# Mutating a minibinder against an immunity MXAN-0049 domain protein

The target is the Immunity MXAN-0049 protein domain-containing protein from Enterobacteriaceae.

Target sequence: MYMWSIPEQYPNKHIGGYQYDIVSYFLFNRSIHVEKMNIHPVINYKADLNILNKYDCLPNNSLIPVINERLKIFLEAHSNNNVEFYKVDIHANDGLLKDFYILNVITKLPLINLRNSICEYIPNTEKAIMGFKKVSFIKNPPGDFSIARCSEYLSYLMLSDELVVKMKKEKFKGVAYSKITETSSS

Starting minibinder: MDKEILKQLYELAVEFLEENGIDIEDKTFFFNAKKDYDGKIFALVEVDGTEIEVSEDGDAKFL

The predicted pose of the binder on its target:
């Protein structure tokens, strides 16, 4: 398995600012169908259109993937109907960026081995997990898995080995694939 | 992220879920906390399939 991540060399100054108070980005990381809305999410970038148009994925501080038409068409063909796409209003320095979409992954799976992970907790609690110091994943995910969020921590967007092989052939820019640590369930 | 604010969000989530009759006894909470554009902290909180949003302004709602 791989995790969908921001490329290490992606310029921090080009990470978008998701405007939460218009449409909450939590709608898009719950792995559920989202009804079409008359109001679009807004993301602001401190970059020119010609810079942003070089990327297939535009990282932002919400960590919800924002992708171009090419990557959208690819995922429609290869994700086994586990994805939906929504219009997004992207503001660049010199205008509005067209033909980009929010990716909503509508499938979640229990992929984290909580027993073999080192969790971070809300202070003075032992039951409120806010993240991981060290995360471990299950060794044998479901055989039809292509793309899913972790039900144990919805911020983690996971990709099958087979899907990542296909994505690497397309040479998409603005996304990286982090190989994860796997352990046997005990 | 400010750990005192995260503790306040946890206490708000517990209060809100209990006021709404949700059983949280011995359940694990999963927090996904972020800052908005203006620096306000808010979180997605998941407990046993129930999902809520809590904010540092003291607002809570089902999602």
């Amino acid at each position: 398995m791989y995790m969908w991540s921001i490329p290490e060399q992606y310029p921090n100054k080009h990470i978008g600012g998701y405007q939460y108070d218009i449409v909450s980005y939590f709608l898009f990381n719950r792995s559920i169908h989202v009804e079409k809305m008359n109001i679009h999410p807004v993301i602001n970038y401190k970059a020119d259109l010609n810079i942003l148009n070089k990327y297939d994925c535009l990282p932002n501080n919400s960590l919800i993937p924002v992708i171009n038409e090419r990557l959208k068409i690819f995922l429609e063909a290869h994700s086994n109907n586990n994805v939906e796409f929504y219009k997004v209003d992207i503001h660049a320095n010199d205008g509005l960026l067209k033909d980009f979409y929010i990716l909503n992954v509508i499938t979640k799976l229990p992929l984290i081995n909580l027993r073999n992970s080192i969790c971070e907790y809300i202070p003075n609690t032992e039951k409120a997990i806010m993240g991981f110091k060290k995360v471990s994943f299950i060794k044998n995910p479901p055989g039809d898995f292509s793309i899913a969020r972790c039900s144990e921590y919805l911020s983690y967007l996971m990709l099958s080995d087979e899907l990542v092989v296909k994505m690497k052939k397309e040479k998409f820019k603005g996304v990286a694939y982090s190989k994860i640590t796997e352990t046997s369930s005990s | 992220m400010d750990k005192e604010i995260l503790k306040q969000l946890y206490e708000l989530a517990v209060e809100f879920l209990e006021e709404n009759g949700i059983d949280i006894e011995d359940k694990t909470f999963f927090f996904n906390a972020k800052k908005d554009y203006d620096g306000k902290i808010f979180a997605l909180v998941e407990v046993d399939g129930t999902e809520i949003e809590v904010s540092e302004d003291g607002d809570a709602k089902f999602l």

Every structure and binding outcome here is a computed prediction, with no experimental measurement behind it.

## Tyr37Phe

Does Tyr37Phe improve predicted recognition of the target? No, recognition is about the same. The binder's Tyr37 sits in a loop and only grazes the target's Tyr18 and Asn44, while phenylalanine rests against the target's Gly17 and Asn44. The hydroxyl seems to contribute little, and the starting design stays.

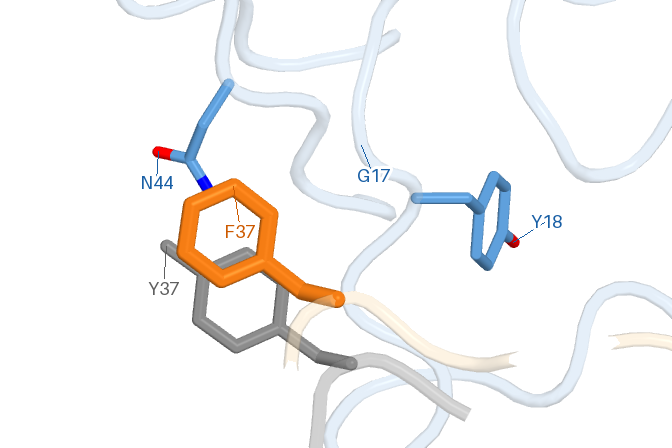
Tyr37Phe near the target's Gly17, Tyr18 and Asn44, with the old side chain gray, the new one orange and target residues blue. In every panel, a dashed line is a polar contact in that particular model; some don't hold up in repeat predictions, and the text doesn't count them.

## Phe31Tyr

Would the binder be predicted to bind better or worse after Phe31Tyr? Worse. Phe31, in the binder's first strand, nestles against the target's Ile122, Ala128 and Met130, and its backbone hydrogen-bonds to that of the target's Ile129. The mutant cannot be placed with confidence, perhaps because this greasy patch offers a hydroxyl neither room nor a partner.

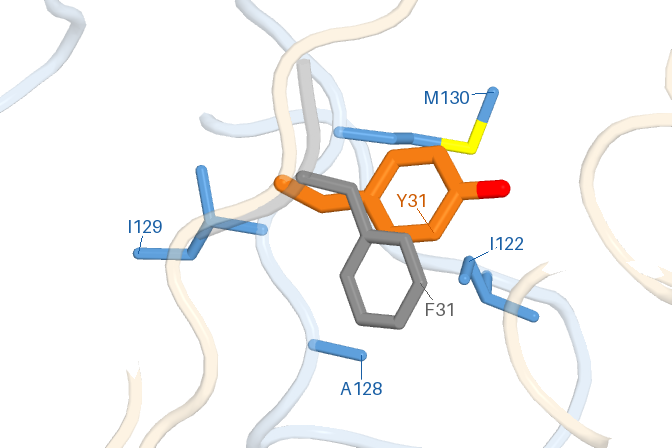
Phe31Tyr with the target's Ile122, Ala128, Ile129 and Met130.

## Ala43Met

Compared with the best design so far, does Ala43Met improve modelled binding? No, binding declines. Ala43, in the binder's second strand, just brushes the target's Phe26, and the mutant has no reliable bound arrangement. So faint a contact explains little, though a long methionine might crowd the binder's own fold.

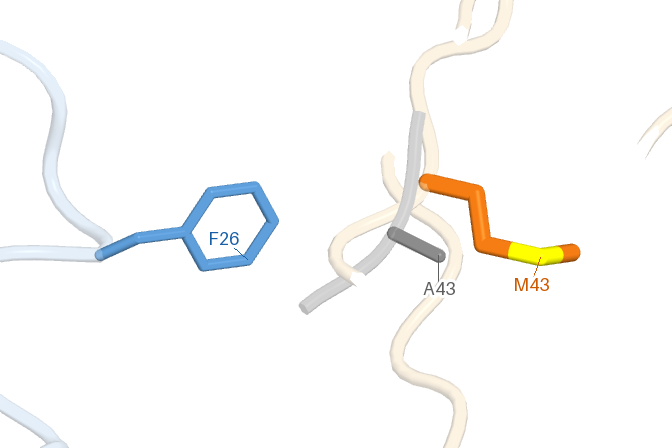
Ala43Met near the target's Phe26.

## Glu51Gly

Does predicted binding rise after Glu51Gly? No, it stays flat. Glu51, in the binder's third strand, forms a salt bridge with the target's Arg30, which glycine hardly reaches. Meanwhile, the binder's Leu44 gains contact with that arginine, and its Tyr37 with the target's Gln19. The bridge appears dispensable or compensated for, but without a gain the mutation is not kept.

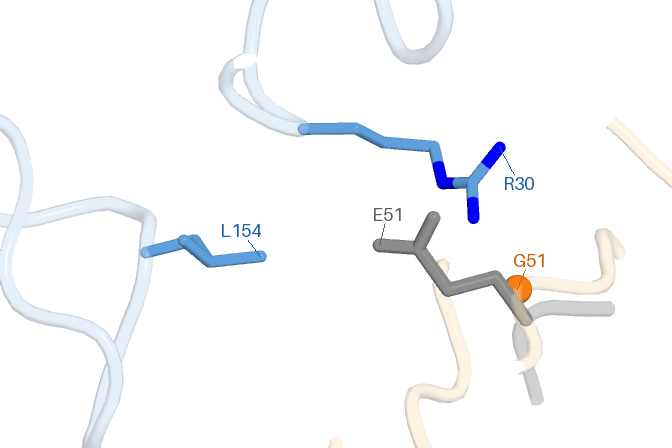
Glu51Gly with the target's Arg30 and Leu154.

## Leu63Asp

Is Leu63Asp expected to enhance or reduce affinity? It is expected to reduce it. The binder's C-terminal Leu63 lies against the target's Arg30 and hydrogen-bonds to it through its backbone. Aspartate might seem a natural partner for arginine, yet the mutant's position on the target becomes uncertain. Leucine's nonpolar bulk may matter more here than an extra charge.

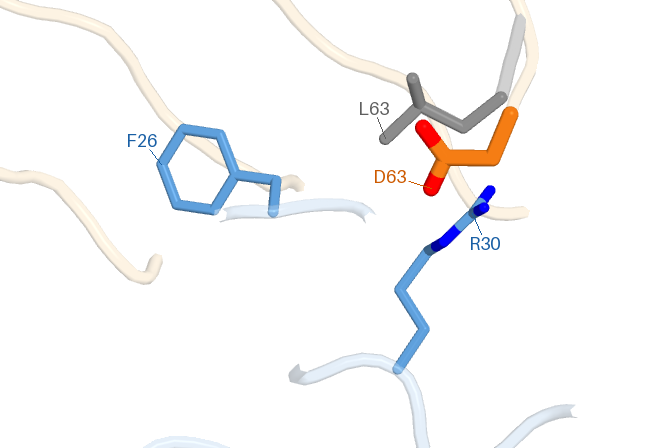
Leu63Asp with the target's Phe26 and Arg30.

## Lys7Glu

Does Lys7Glu give better computed recognition? No, recognition is essentially unaffected. Lys7, in the binder's first helix, skims the target's Ile122, Pro123 and Asn124. Glutamate settles against that proline and hydrogen-bonds to the asparagine, while the binder's Leu6 and Tyr37 pick up the target's Ile122 and Gln19, respectively. The new hydrogen bond may merely replace one to water, and Lys7 stays.

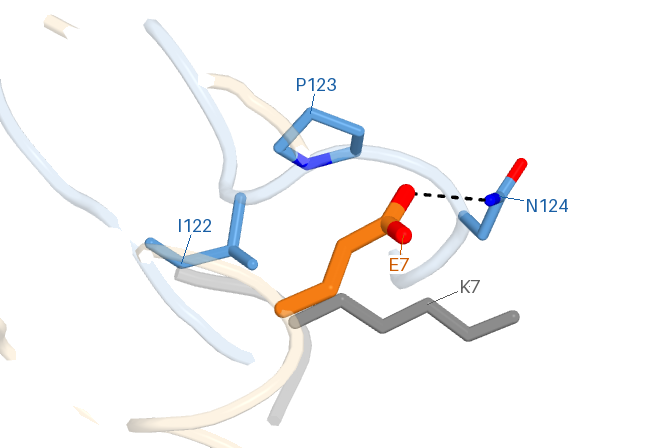
Lys7Glu beside the target's Ile122, Pro123 and Asn124.

## Leu44Tyr

Should we expect better or worse binding after Leu44Tyr? Neither, it should be similar. Leu44, in the binder's second strand, touches the target's Phe26. Tyrosine keeps that contact and reaches the target's Leu154, but the binder's Asn32 loses touch with the target's Tyr153. The changes may cancel out, and the starting design remains the best design so far.

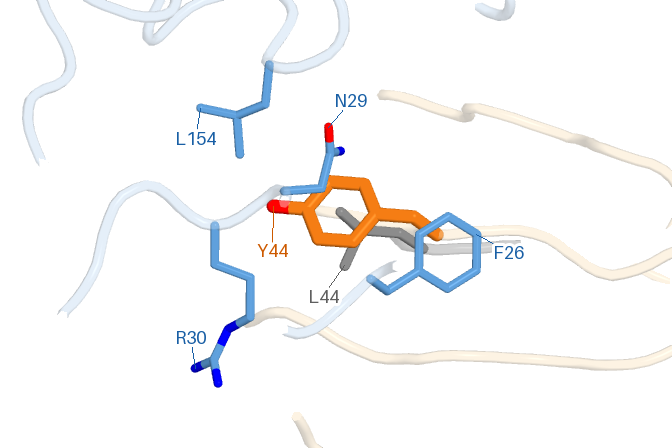
Leu44Tyr with the target's Phe26, Asn29, Arg30 and Leu154.

## Thr28Ile

Does the Thr28Ile mutant improve on the predicted binding of the best design so far? Yes, binding improves. Thr28, in the loop before the binder's first strand, leans on the target's Ile129. Isoleucine holds that contact and adds the target's Lys127.

Both side chains branch near the backbone, but isoleucine trades the hydroxyl for more hydrocarbon. That plausibly suits a neighboring isoleucine and the nonpolar stem of a lysine. This mutant becomes the best design so far, and Ile28 is carried forward.

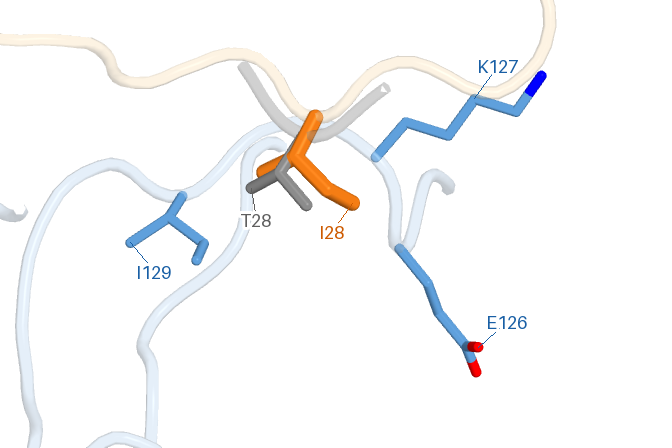
Thr28Ile beside the target's Glu126, Lys127 and Ile129.

## Phe42Val

Does modelled binding go up with Phe42Val? No, it stays about level. Phe42, in the binder's second strand, meets the target's Tyr20 and Phe26, and the smaller valine reaches both. The binder's Tyr37 also gains contact with the target's Tyr18, and the backbone of its Leu63 gains a hydrogen bond to the target's Arg30. A large ring seems unnecessary here, but valine brings no advantage and is not adopted.

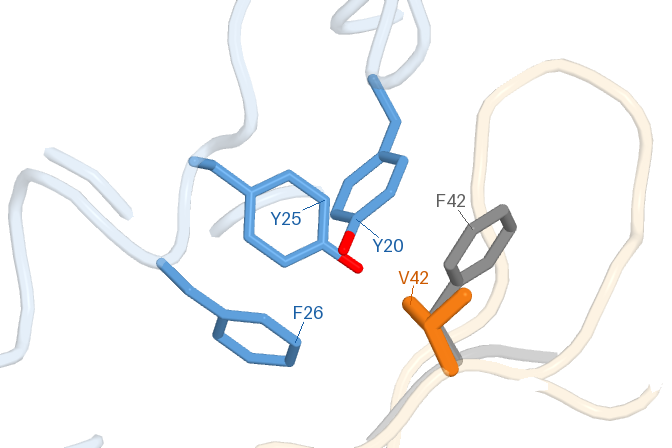
Phe42Val with the target's Tyr20, Tyr25 and Phe26.

## Tyr10Ile

Is Tyr10Ile predicted to strengthen or weaken binding? It is predicted to weaken it greatly. Tyr10 extends from the binder's first helix across the target's Ile122, Thr125 and Ala128. With isoleucine, no dependable complex emerges. A short, branched side chain probably cannot span the surface that the long, flat tyrosine covers.

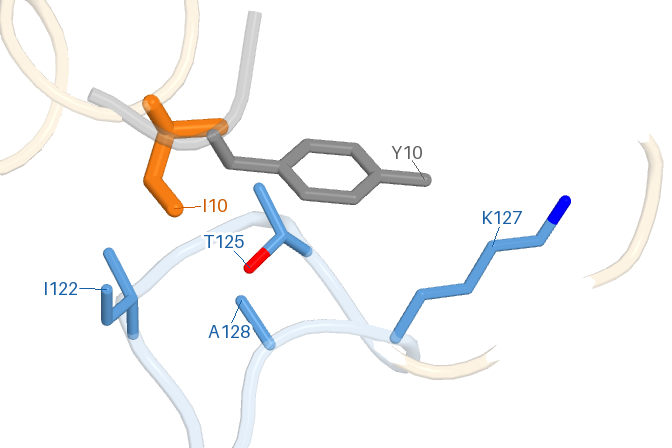
Tyr10Ile with the target's Ile122, Thr125, Lys127 and Ala128.

## Lys3Trp

Does Lys3Trp help the binder recognize its target in the prediction? No, recognition worsens. Lys3, early in the binder's first helix, touches the target's Pro123, and tryptophan adds the target's Met130. The binder's Phe29 gains contact with the target's Lys127, and its Leu63 backbone a hydrogen bond to the target's Arg30.

However, the binder's Tyr10 loses the target's Ile122. The bulky ring may nudge the helix and sacrifice a more valuable contact than those it creates.

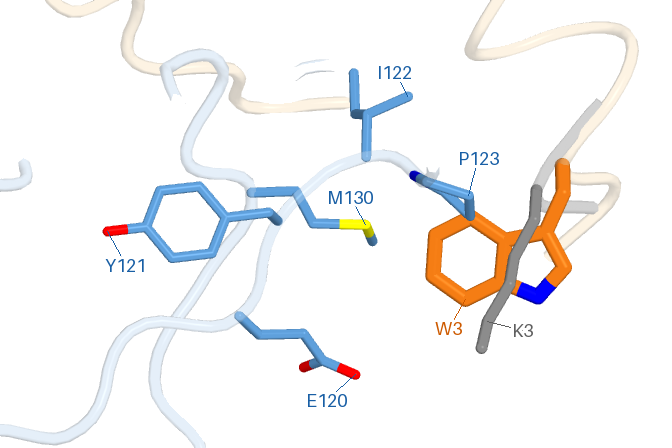
Lys3Trp near the target's Glu120, Tyr121, Ile122, Pro123 and Met130.

## Phe31Met

Would predicted binding be better or worse with Phe31Met? Much worse. Methionine replaces the binder's ring against the target's Ile122, Ala128 and Met130, and the mutant finds no convincing placement. Since methionine is also nonpolar, greasiness alone seems insufficient, and the rigid, flat shape of phenylalanine probably matters.

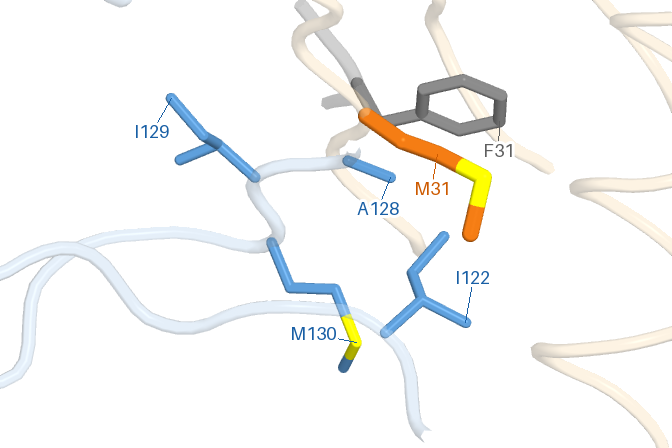
Phe31Met with the target's Ile122, Ala128, Ile129 and Met130.

## Phe31Thr

Next to the best design so far, does Phe31Thr improve computed binding? No, binding declines sharply, and the way the mutant sits is again unresolved. Threonine favors strands, but it is small and partly polar, so it would likely leave the target's Ile122, Ala128 and Met130 poorly covered. Together with the tyrosine and methionine mutants, this suggests a site that needs both phenylalanine's shape and its nonpolar character.

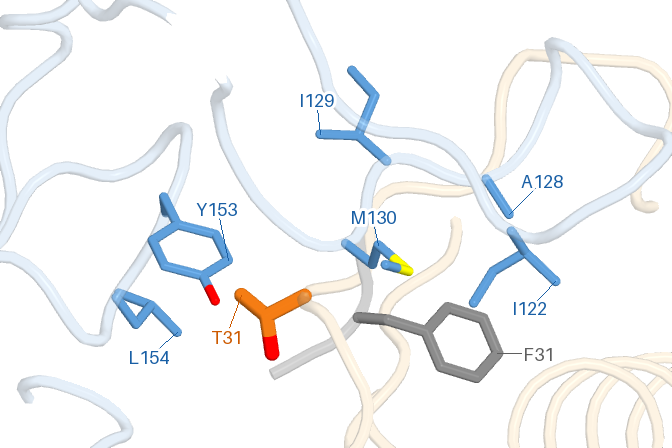
Phe31Thr, laid onto the earlier design's pose, with the target's Ile122, Ala128, Ile129, Met130, Tyr153 and Leu154.

## Phe29Met

Does Phe29Met raise predicted binding? No, it falls. Phe29, in the binder's first strand, makes backbone hydrogen bonds with the target's Lys127 and Ile129 and touches its Ala128. Methionine preserves all of this, and the binder's Glu51 gains a salt bridge to the target's Lys108. However, the binder's Ile28 slips off the target's Lys127, so the ring may help hold this end of the strand in place.

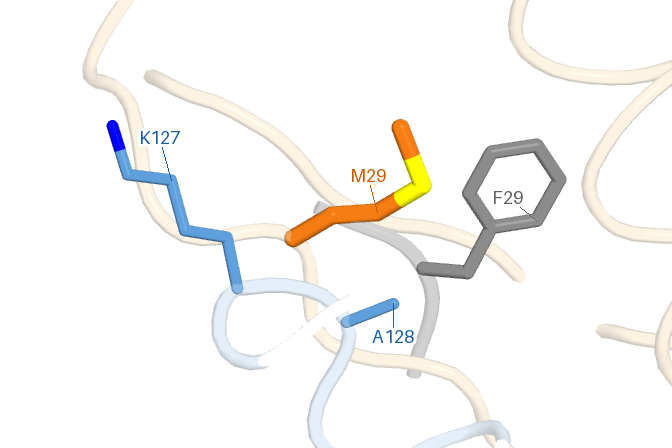
Phe29Met beside the target's Lys127 and Ala128.

## Phe42His

Is Phe42His expected to enhance or reduce affinity? It is expected to enhance it greatly. Histidine meets the target's Tyr20 and Phe26 just as phenylalanine does, while the binder's Lys34 gains a hydrogen bond to the target's Asn29.

These contacts do not fully explain so large a gain. Valine makes little difference here, so smaller size alone is unlikely to be the reason. A compact ring with polar nitrogens may fit the site better and let its neighbors settle. The best design so far now carries Thr28Ile + Phe42His.

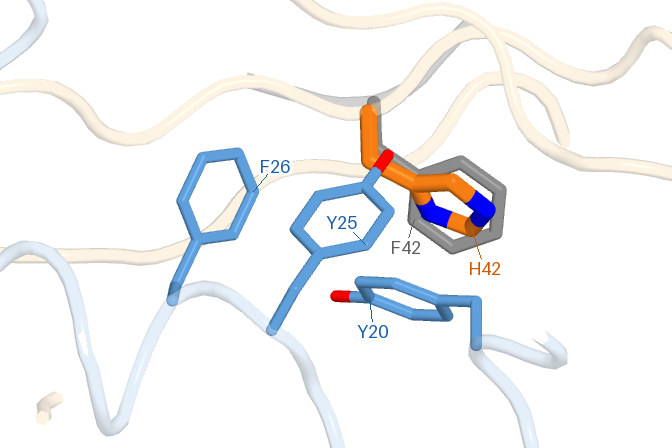
Phe42His with the target's Tyr20, Tyr25 and Phe26.

## Glu53Trp

Does Glu53Trp improve modelled recognition? No, recognition becomes far worse. Glu53, in the binder's third strand, hydrogen-bonds to the target's Tyr20 and lies against both that ring and the target's Phe26. Tryptophan retains only the phenylalanine.

The binder's His42 gains a hydrogen bond to the target's Tyr25, but its Lys34 loses the target's Phe26. Its Asn32 also loses contact with the target's Tyr153 and a hydrogen bond to the target's Ser155 backbone. The large ring seems both to remove a useful polar link and to unsettle the binder's sheet on the target.

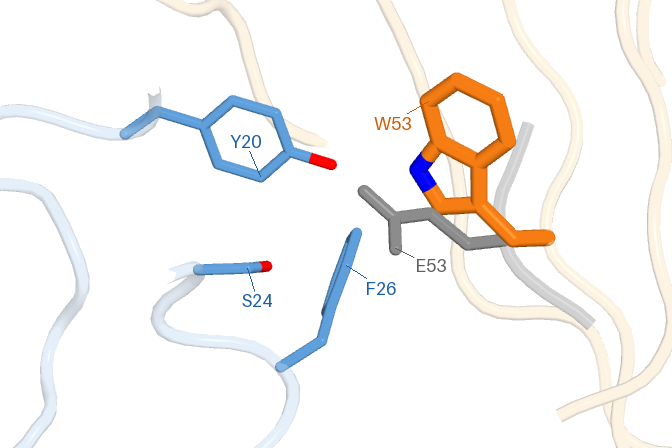
Glu53Trp with the target's Tyr20, Ser24 and Phe26.

## His42Tyr

Should the binder bind better or worse after His42Tyr? Worse, according to the prediction. Both side chains touch the target's Tyr20 and Phe26, so the contacts do not explain the difference. Tyrosine is polar too, but longer, which hints that histidine's advantage lies in combining compactness with polarity. His42 stays.

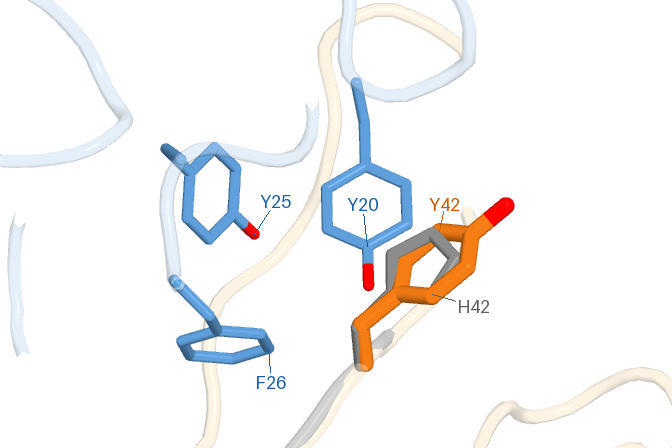
His42Tyr with the target's Tyr20, Tyr25 and Phe26.

## Glu46Met

Compared with the best design so far, does Glu46Met improve predicted binding? No, binding declines. Glu46, in the binder's second strand, has no consistent partner on the target, whereas methionine reaches the target's Leu154. Yet the binder's Asn32 loses the target's Tyr153 and its hydrogen bond to the target's Ser155 backbone. Leu44Tyr gives up the tyrosine contact without harm, so the hydrogen bond may be the costlier loss.

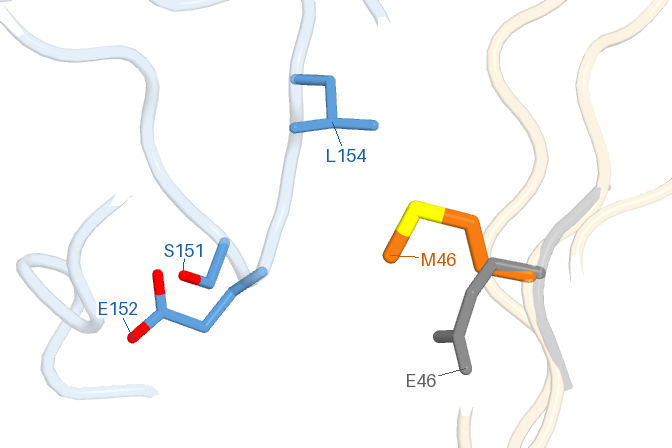
Glu46Met near the target's Ser151, Glu152 and Leu154.

## What this target wants from a binder

The best design overall is Thr28Ile + Phe42His. It has a confidently modelled interface and is predicted to bind far better than the starting design.

Its sequence: MDKEILKQLYELAVEFLEENGIDIEDKIFFFNAKKDYDGKIHALVEVDGTEIEVSEDGDAKFL

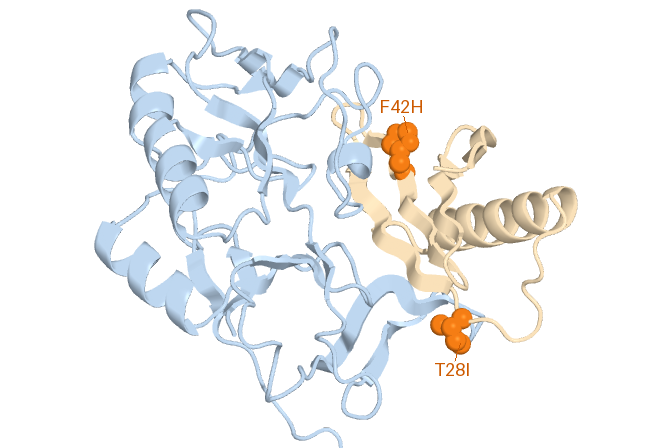
The whole final complex, with the target pale blue, the binder pale orange and the side chains that differ from the start as orange spheres.

The predictions favor a binder strand that pairs, through the backbones of Phe29 and Phe31, with the target's Lys127 and Ile129. They favor phenylalanine at both binder positions, especially 31, and Tyr10 on the helix alongside, together covering the target's Ile122, Thr125, Ala128 and Met130. At binder position 28, they prefer nonpolar isoleucine to threonine beside the target's Ile129.

Against the target's Tyr20 and Phe26, the predictions favor a compact, polar histidine at binder position 42 and a hydrogen-bonding glutamate at 53. They also appear to favor preserving the hydrogen bonds from the binder's Asn32 to the target's Ser155 and from its Lys34 to the target's Asn29. Beside the target's Arg30, binder position 63 fares better with leucine than aspartate.

Binder positions 7, 37, 44 and 51 tolerate the mutations tried. The predictions argue against giving up the rings at binder positions 10, 29 and 31, adding a hydroxyl at 31, or placing tryptophan at 3 or 53 or methionine at 43 or 46. They favor extra contact only where it leaves the important existing interactions intact.